User: What surface does this nanobody cover on its target, a 5-oxoprolinase subunit B family protein from Pseudomonadota?
Target sequence: ICIRDRGKTIEIPVDYGGEYATDLPALCDLSGLSDREVVRIHHEATYRVFALGSAPGFGYLHGLDPRIYMPRKTVPSLKIPKGCVTIGGMQTGVAMLTGPNGWNSIGFATLEMFDPTLPSPAMMAPGDTVRFLPARIEL
Starting nanobody sequence: QVQLVESGGGLVQAEGSLRLSCLVSGDTINPLYIGWYRQAPGKQREFVARILVFGILDYADSVRGRFTISKDNSKKTLYLQMGSLQPEDTAVYYCRLANTRPYWGQGTQVTVSS

Reply: It covers a patch built from a helical stretch, target Asp23 to Ser31, and the loops beside it: Gly32 and Leu33, then Pro66 to Lys73, with Met90 and Asn104 at the edges. Much of the patch is greasy (Leu30, Pro66, Tyr69, Pro71, Met90), but the helix end also offers backbone groups that can hydrogen-bond.

In the starting nanobody, numbered sequentially along the chain, Arg96 in CDR3 hydrogen-bonds to the backbone of target Asp29. Arg50 in CDR2 does the same at Ser31, as does framework Tyr37. Tyr33 in CDR1 hydrogen-bonds to the backbone of Leu30 and Ser31 and packs against both. Leu52, Val53 and Phe54 in CDR2 cover Pro66, Arg67, Tyr69 and Met90. The structures are computed models, and whether a substitution helps, hurts or leaves binding alone is likewise calculated, not measured.

User: The first step makes two substitutions in this starting reference: serine in place of Tyr33 in CDR1, and arginine in place of Thr100 in CDR3. What happens?

Reply: Predicted binding is stronger, and the double variant becomes the reference. The contacts don't readily explain it. Tyr33 gives up its hydrogen bonds and its packing on target Leu30 and Ser31, and Ser33 has no steady contact in their place. At position 100, threonine only grazed Leu30 and Pro71, whereas Arg100 hydrogen-bonds to the backbone of target Arg72. Since the two arrive together, neither can be credited yet.

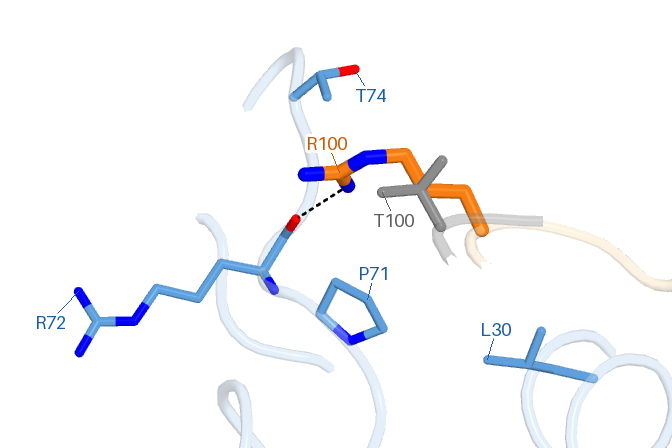
Arginine in place of Thr100, with the old side chain in gray, the new one in orange and target residues Leu30, Pro71, Arg72 and Thr74 in blue. Throughout, dashed lines are the polar contacts of just the one model drawn; only those that persist from model to model count as bonds in the text.

User: Next, leucine replaces Phe54 in CDR2, which lies against target Met90. Does the ring matter?

Reply: Predicted binding is essentially unchanged, so the reference stays as it is. Phe54 packs on Met90, while Leu54 has no steady contact of its own. Elsewhere, Leu52 gains packing on target Arg67 and Arg100 on Pro71. Those gains may offset the loss, though that is only an inference. Leucine does at least keep the position nonpolar.

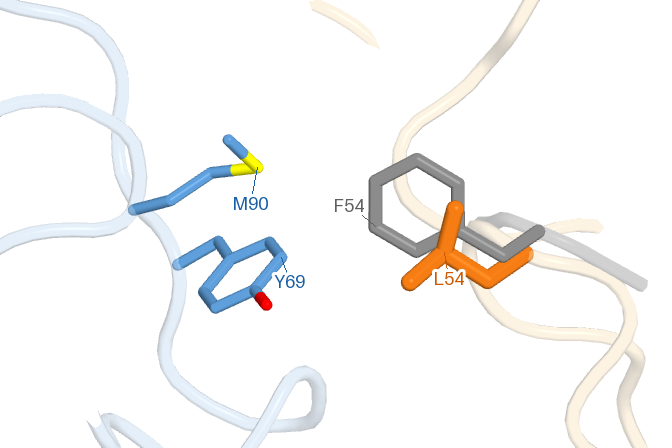
Leucine in place of Phe54, shown with target residues Tyr69 and Met90.

User: What if Arg100 goes back to threonine while Ser33 stays?

Reply: By the model, this variant is about as likely to bind as the reference, which keeps Arg100. The hydrogen bond to the backbone of target Arg72 disappears and Thr100 only brushes Leu30, while Leu52 picks up packing on Arg67. This step helps untangle the first one: with Ser33 alone doing about as well as the pair, most of the earlier gain probably comes from replacing Tyr33.

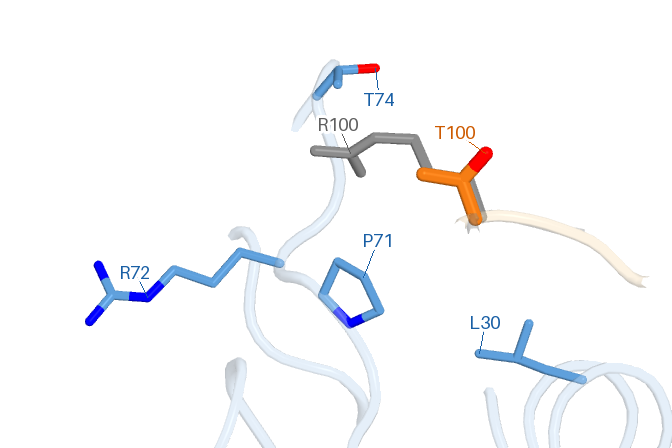
Threonine in place of Arg100, shown with target residues Leu30, Pro71, Arg72 and Thr74.

User: Now CDR2 again: methionine in place of Val53, which sits against target Tyr69. What does the longer side chain do?

Reply: It is predicted to strengthen binding, and Met53 joins the reference. Both valine and methionine pack on Tyr69, so the contact is kept rather than created. Leu52 also packs on target Arg67 in the new model, and Arg100 on Pro71. A likely reason is that methionine, longer and flexible yet still nonpolar, offers more greasy surface to the tyrosine ring.

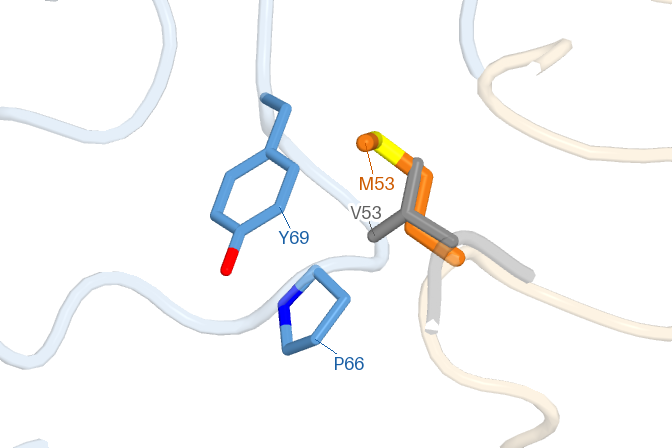
Methionine in place of Val53, shown with target residues Pro66 and Tyr69.

User: The next step pairs tryptophan in place of Phe54 with aspartate in place of Arg101 in CDR3. How does the pair fare?

Reply: Predicted binding is far weaker, and the reference is kept. There, Phe54 packs on target Tyr69 and Met90, and Arg101 lies only at the fringe of Leu30. The variant's complex is not modelled reliably enough to read new contacts. Tryptophan is bulkier than phenylalanine, and aspartate reverses a charge; either could be at fault, and this step can't separate them.

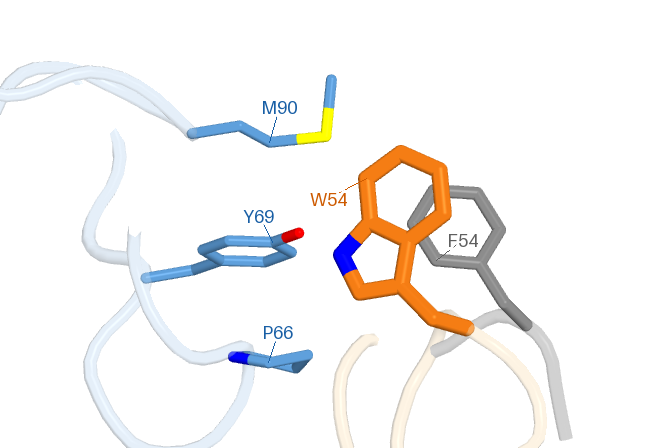
Tryptophan in place of Phe54, with the variant laid onto the earlier design's pose, beside target residues Pro66, Tyr69 and Met90.

User: And tyrosine in place of Phe54, with nothing else altered? That adds only a hydroxyl to the ring.

Reply: The variant is much less likely to bind, by the model, so Phe54 stays in the reference. Yet Tyr54 still packs on target Tyr69 and Met90, just as phenylalanine does. The changes appear elsewhere: Arg100 loses its hydrogen bond to the backbone of Arg72 and its packing on Pro71, while Ile56 gains contact with Pro66 and Ala98 with Leu30. One possible reason is the cost of placing a polar hydroxyl in a greasy setting, but the contacts don't settle it.

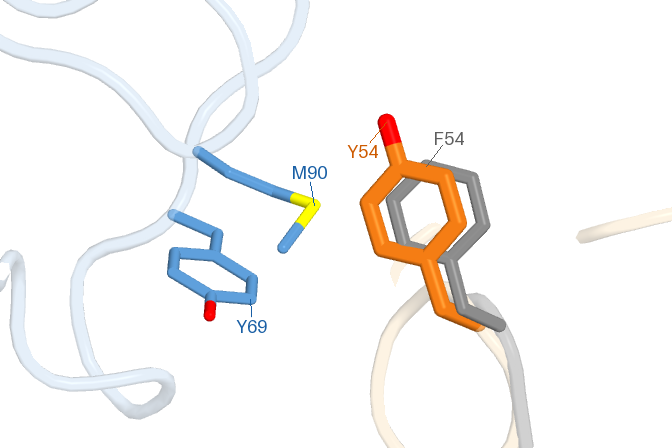
Tyrosine in place of Phe54, with the old binder laid onto the new pose, beside target residues Tyr69 and Met90.

User: Back to CDR1. Ser33 touches nothing steadily, so what does valine do there?

Reply: Predicted binding is improved again, and Val33 enters the reference alongside Met53 and Arg100. Valine packs on target Leu30, where serine had no steady contact. Around it, Met53 reaches Pro71, Ile56 packs on Pro66 and Asp58 on Arg67, although Arg100 gives up its contacts with Pro71 and the backbone of Arg72. The likely reason is that a small nonpolar side chain suits the greasy Leu30 better than serine's polar one.

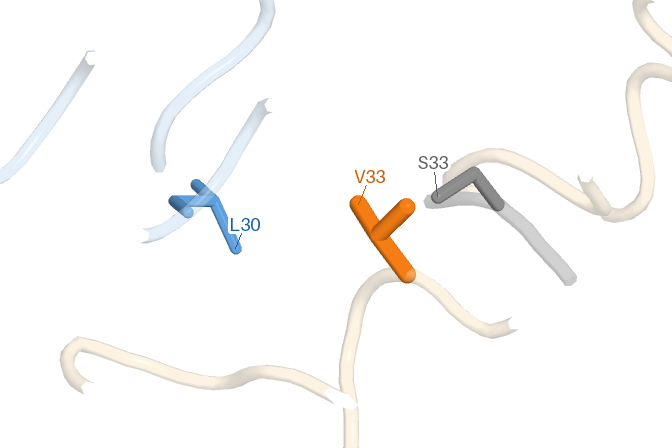
Valine in place of Ser33, shown with target residue Leu30.

User: Still in CDR1, phenylalanine replaces Ile29, a residue with no steady target contact. Does it make a difference?

Reply: Predicted binding holds level, and the reference keeps Ile29. Phe29 doesn't reach the target steadily either. What does change is Arg100: in the reference it forms a salt bridge with target Asp23 and a hydrogen bond with Asn104, and both are missing here. Because the prediction barely moves without them, those polar contacts seem to add little.

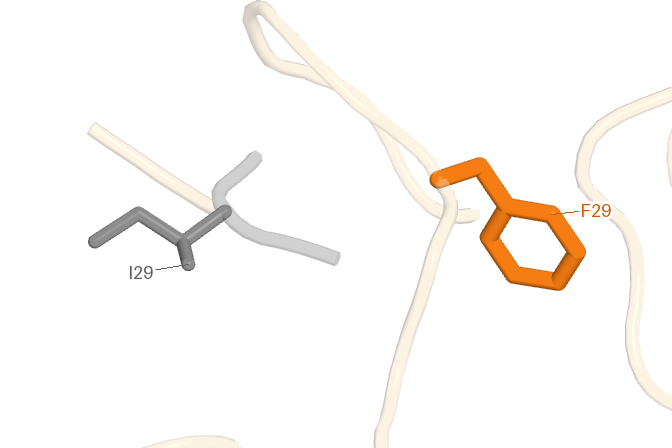
Phenylalanine in place of Ile29, with the old binder laid onto the new pose; no target residue is close enough to be drawn.

User: What about threonine in place of Asn99 in CDR3, near target Leu30?

Reply: There is no real change in predicted binding, and Asn99 remains. Both side chains make only marginal contact with Leu30. Each is small and polar, so a similar result is unsurprising. The position looks tolerant of this exchange, though one variant can't show how far that tolerance goes.

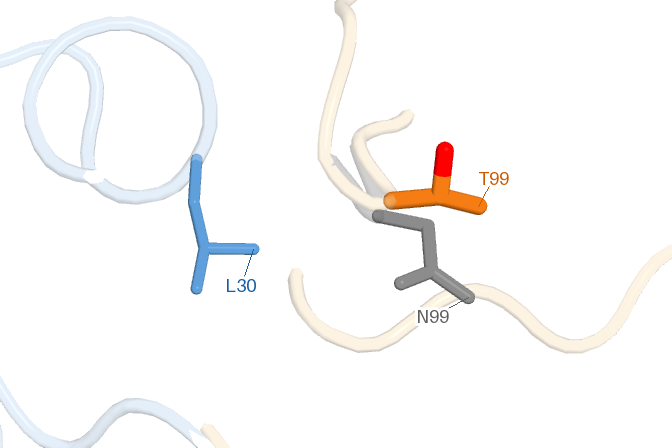
Threonine in place of Asn99, shown with target residue Leu30.

User: Then to Arg96 in CDR3, which hydrogen-bonds to the backbone of target Asp29 and Leu30. Can lysine, with the same charge, stand in?

Reply: Lysine here is predicted to weaken binding severely, so Arg96 stays. Lys96 keeps a hydrogen bond to the backbone of Asp29 but loses the one to Leu30, and Asp58 no longer packs on target Arg67. Positive charge alone is evidently not enough in the model. Arginine's broader head group can form more hydrogen bonds at once, which is the probable difference.

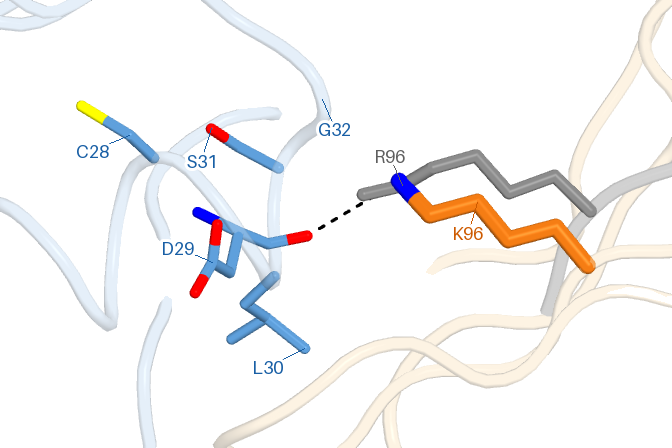
Lysine in place of Arg96, shown with target residues Cys28, Asp29, Leu30, Ser31 and Gly32.

User: And glutamine in place of Arg96, which is polar but uncharged?

Reply: Predicted binding is again far weaker, and the reference doesn't move. Arg96's hydrogen bonds to the backbone of Asp29 and Leu30 both vanish, leaving Gln96 with only a glancing contact with Asp29. Glutamine is shorter than arginine and carries no charge, so it probably can't take over the same role.

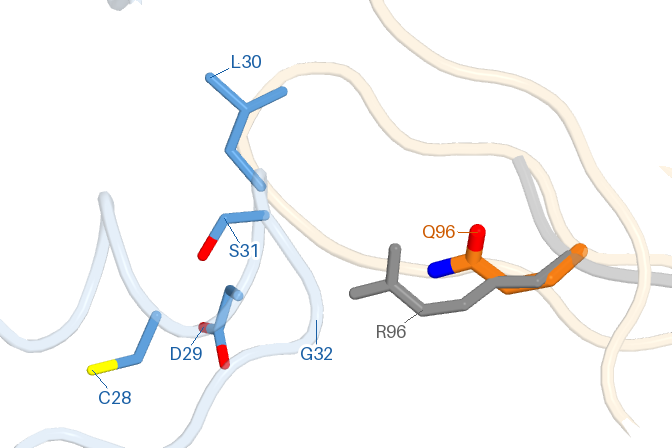
Glutamine in place of Arg96, shown with target residues Cys28, Asp29, Leu30, Ser31 and Gly32.

User: The other arginine at this helix end is Arg50 in CDR2. What follows when tyrosine replaces it?

Reply: The model rates the variant as much less likely to bind, and Arg50 is retained. In the reference, its side chain hydrogen-bonds to the backbone of target Ser31. With Tyr50 the complex can't be placed with confidence, so no replacement contact can be claimed. An inference is that a rigid aromatic ring is a poor substitute for a long, flexible, charged side chain here.

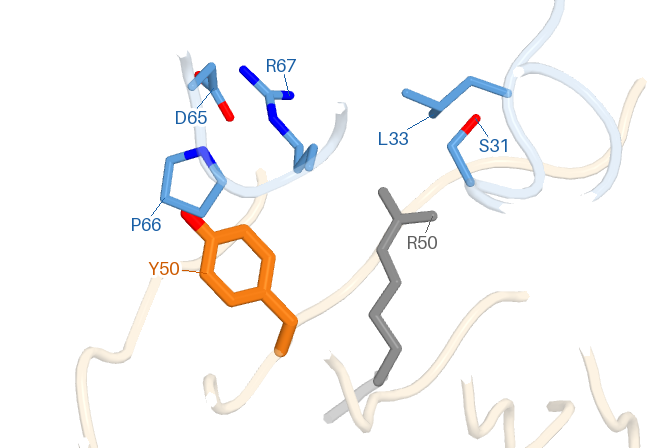
Tyrosine in place of Arg50, shown with target residues Ser31, Leu33, Asp65, Pro66 and Arg67.

User: Now two substitutions already seen separately are combined: phenylalanine in place of Ile29 and tyrosine in place of Phe54. What does the pair do?

Reply: Predicted binding is roughly the same as the reference's, which carries on with Ile29 and Phe54. Tyr54 packs on target Tyr69 and Met90 as phenylalanine does, Phe29 has no steady contact, and Arg100 loses its salt bridge with Asp23. Tyrosine at 54 looked very costly earlier, but that was with Ser33 in the binder. Either Val33 or Phe29 might make it tolerable now; the contacts don't say which.

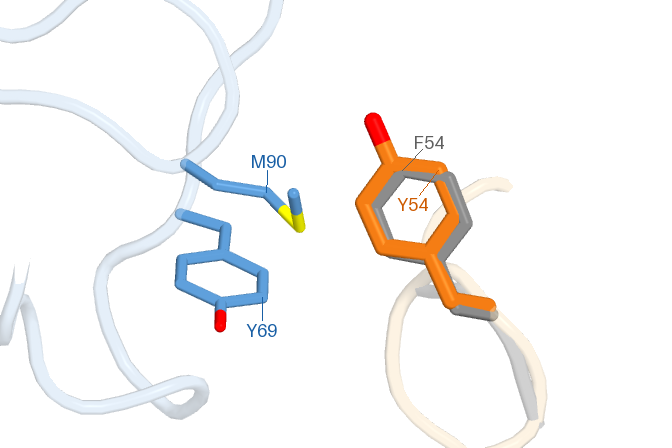
Tyrosine in place of Phe54, from the step that also changes Ile29, shown with target residues Tyr69 and Met90.

User: Leu52, in the middle of CDR2, packs on target Pro66 and Arg67. What if phenylalanine replaces it?

Reply: Predicted binding is reduced, plainly though not drastically, and Leu52 stays. Phe52 keeps its packing on Arg67 but trades Pro66 for Ser31. Arg50 gains a hydrogen bond to the backbone of Gly32, whereas Arg96 loses the one to Leu30 and Asp58 its contact with Arg67. The larger ring probably fits this spot less comfortably than leucine.

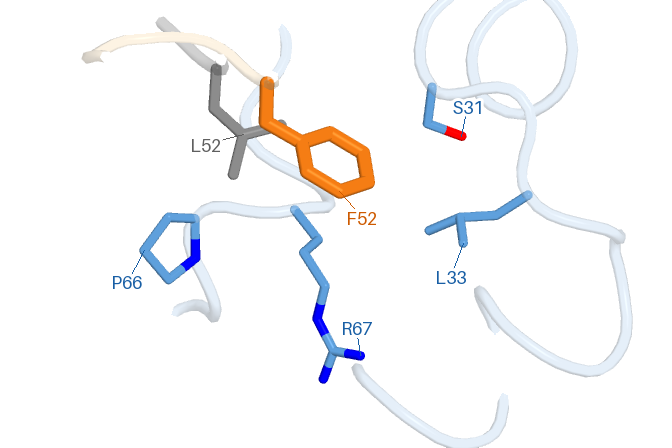
Phenylalanine in place of Leu52, shown with target residues Ser31, Leu33, Pro66 and Arg67.

User: Arg96 once more, this time with asparagine, a much shorter polar residue. What is the effect?

Reply: A large loss in predicted binding, and the reference keeps its arginine. The hydrogen bonds to the backbone of Asp29 and Leu30 are gone, and Asn96 makes no steady contact with the target. Its short side chain probably falls well short of what arginine can reach.

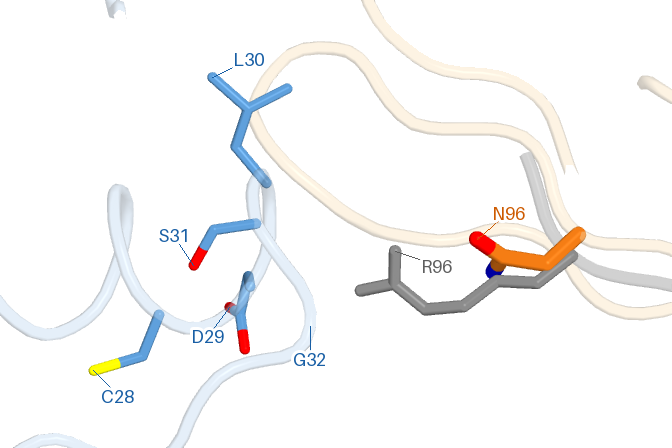
Asparagine in place of Arg96, shown with target residues Cys28, Asp29, Leu30, Ser31 and Gly32.

User: Next, phenylalanine in place of Leu52 returns, joined by leucine in place of Ala98 in CDR3, which packs on target Leu30. How do they do together?

Reply: The pair is predicted to weaken binding heavily, so neither substitution is carried forward. No trustworthy placement emerges, and the new contacts can't be read. Phe52 alone cost less than this, so Leu98 may add to the damage, perhaps because it is bulkier than alanine. Leu98 is never tried alone, however.

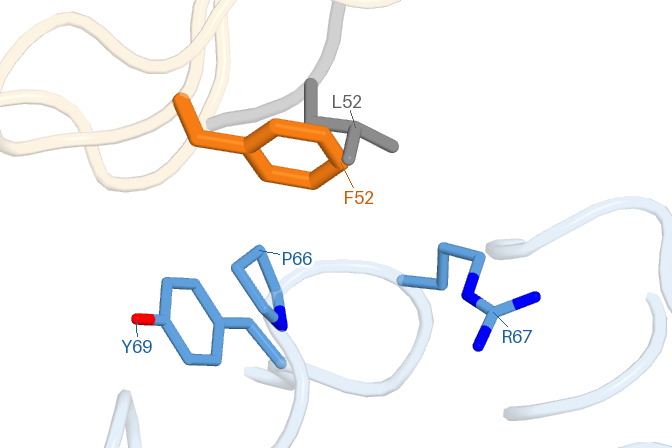
Phenylalanine in place of Leu52, from the step that also changes Ala98, shown with target residues Pro66, Arg67 and Tyr69.

User: What if position 52 gets smaller instead, with valine in place of Leu52, while tyrosine replaces Pro102, the CDR3 residue against target Asp29?

Reply: Predicted binding drops sharply, and the reference stands. It has Leu52 on Pro66 and Arg67, and Pro102 on Asp29. In the variant, neither new residue can be positioned confidently. Valine is shorter than leucine and tyrosine far larger than proline, so either change might disturb the fit. The blame can't be divided.

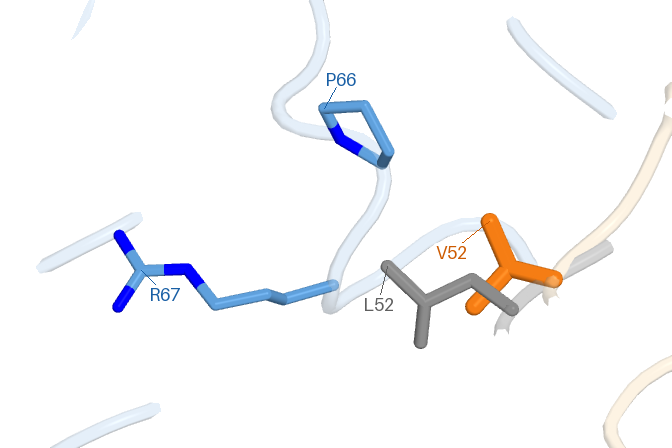
Valine in place of Leu52, from the step that also changes Pro102, shown with target residues Pro66 and Arg67.

User: And asparagine in place of Phe54, a small polar side chain facing target Tyr69 and Met90?

Reply: It is far less likely to bind, by the model, and Phe54 remains. The phenylalanine's packing on Tyr69 and Met90 shrinks to slight contact, and Asp58 loses its packing on Arg67. The likely reason is that asparagine is too small and too polar to cover this greasy pair.

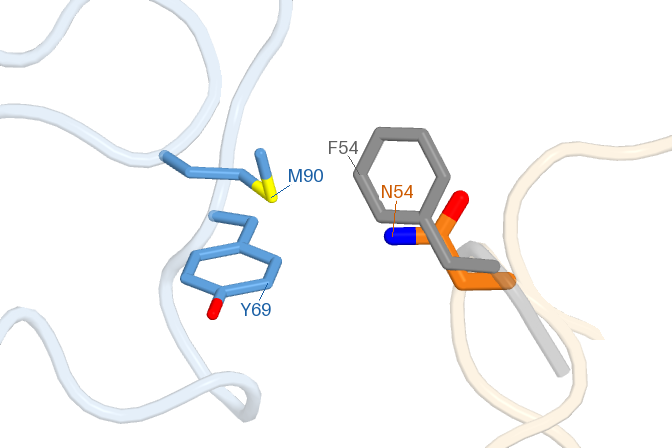
Asparagine in place of Phe54, shown with target residues Tyr69 and Met90.

User: Which design stands as the overall best?

Reply: It is the reference with Val33, Met53 and Arg100, whose predicted binding is far stronger than that of the starting nanobody.
Final nanobody sequence: QVQLVESGGGLVQAEGSLRLSCLVSGDTINPLVIGWYRQAPGKQREFVARILMFGILDYADSVRGRFTISKDNSKKTLYLQMGSLQPEDTAVYYCRLANRRPYWGQGTQVTVSS

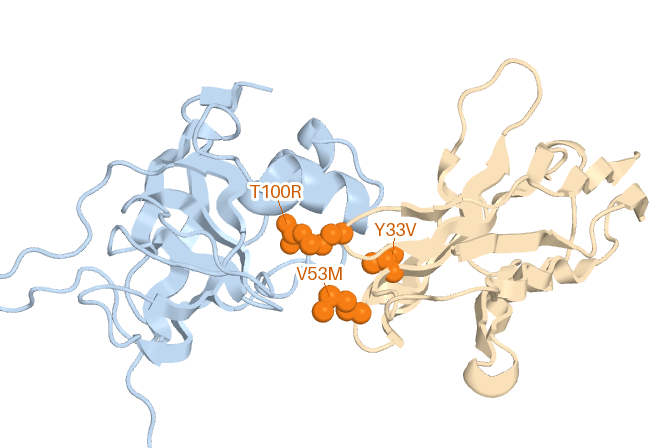
The whole final complex, with the target in pale blue, the binder in pale orange and the side chains that differ from the start as orange spheres.

User: So what does this target want from a binder?

Reply: The predictions favor two arginines at the helix end. Arg96, on the backbone of target Asp29 and Leu30, is the clearest requirement: lysine, glutamine and asparagine all cost heavily. Arg50, on the backbone of Ser31, also looks important, though only tyrosine was tested there.

Around them, the predictions favor nonpolar side chains of the right size. Position 33, by Leu30, does best with small, nonpolar valine; serine is next and the original tyrosine last. Position 53 favors methionine over valine against Tyr69. Position 52 favors leucine on Pro66 and Arg67. Phenylalanine is worse there, and valine was tried only alongside another change.

Position 54, by Tyr69 and Met90, suits phenylalanine. Leucine matched it in an earlier reference, asparagine is best avoided, and tyrosine's effect depends on the rest of the binder. Tryptophan remains unresolved because it came with another substitution. Caution also makes sense with larger residues at Ala98 and Pro102, although neither was tested alone.

Arg100 can reach Asp23 and Asn104, but the predictions hold up without those contacts, so it looks optional. More contacts did not always mean stronger predicted binding: losing Tyr33's hydrogen bonds came with a gain.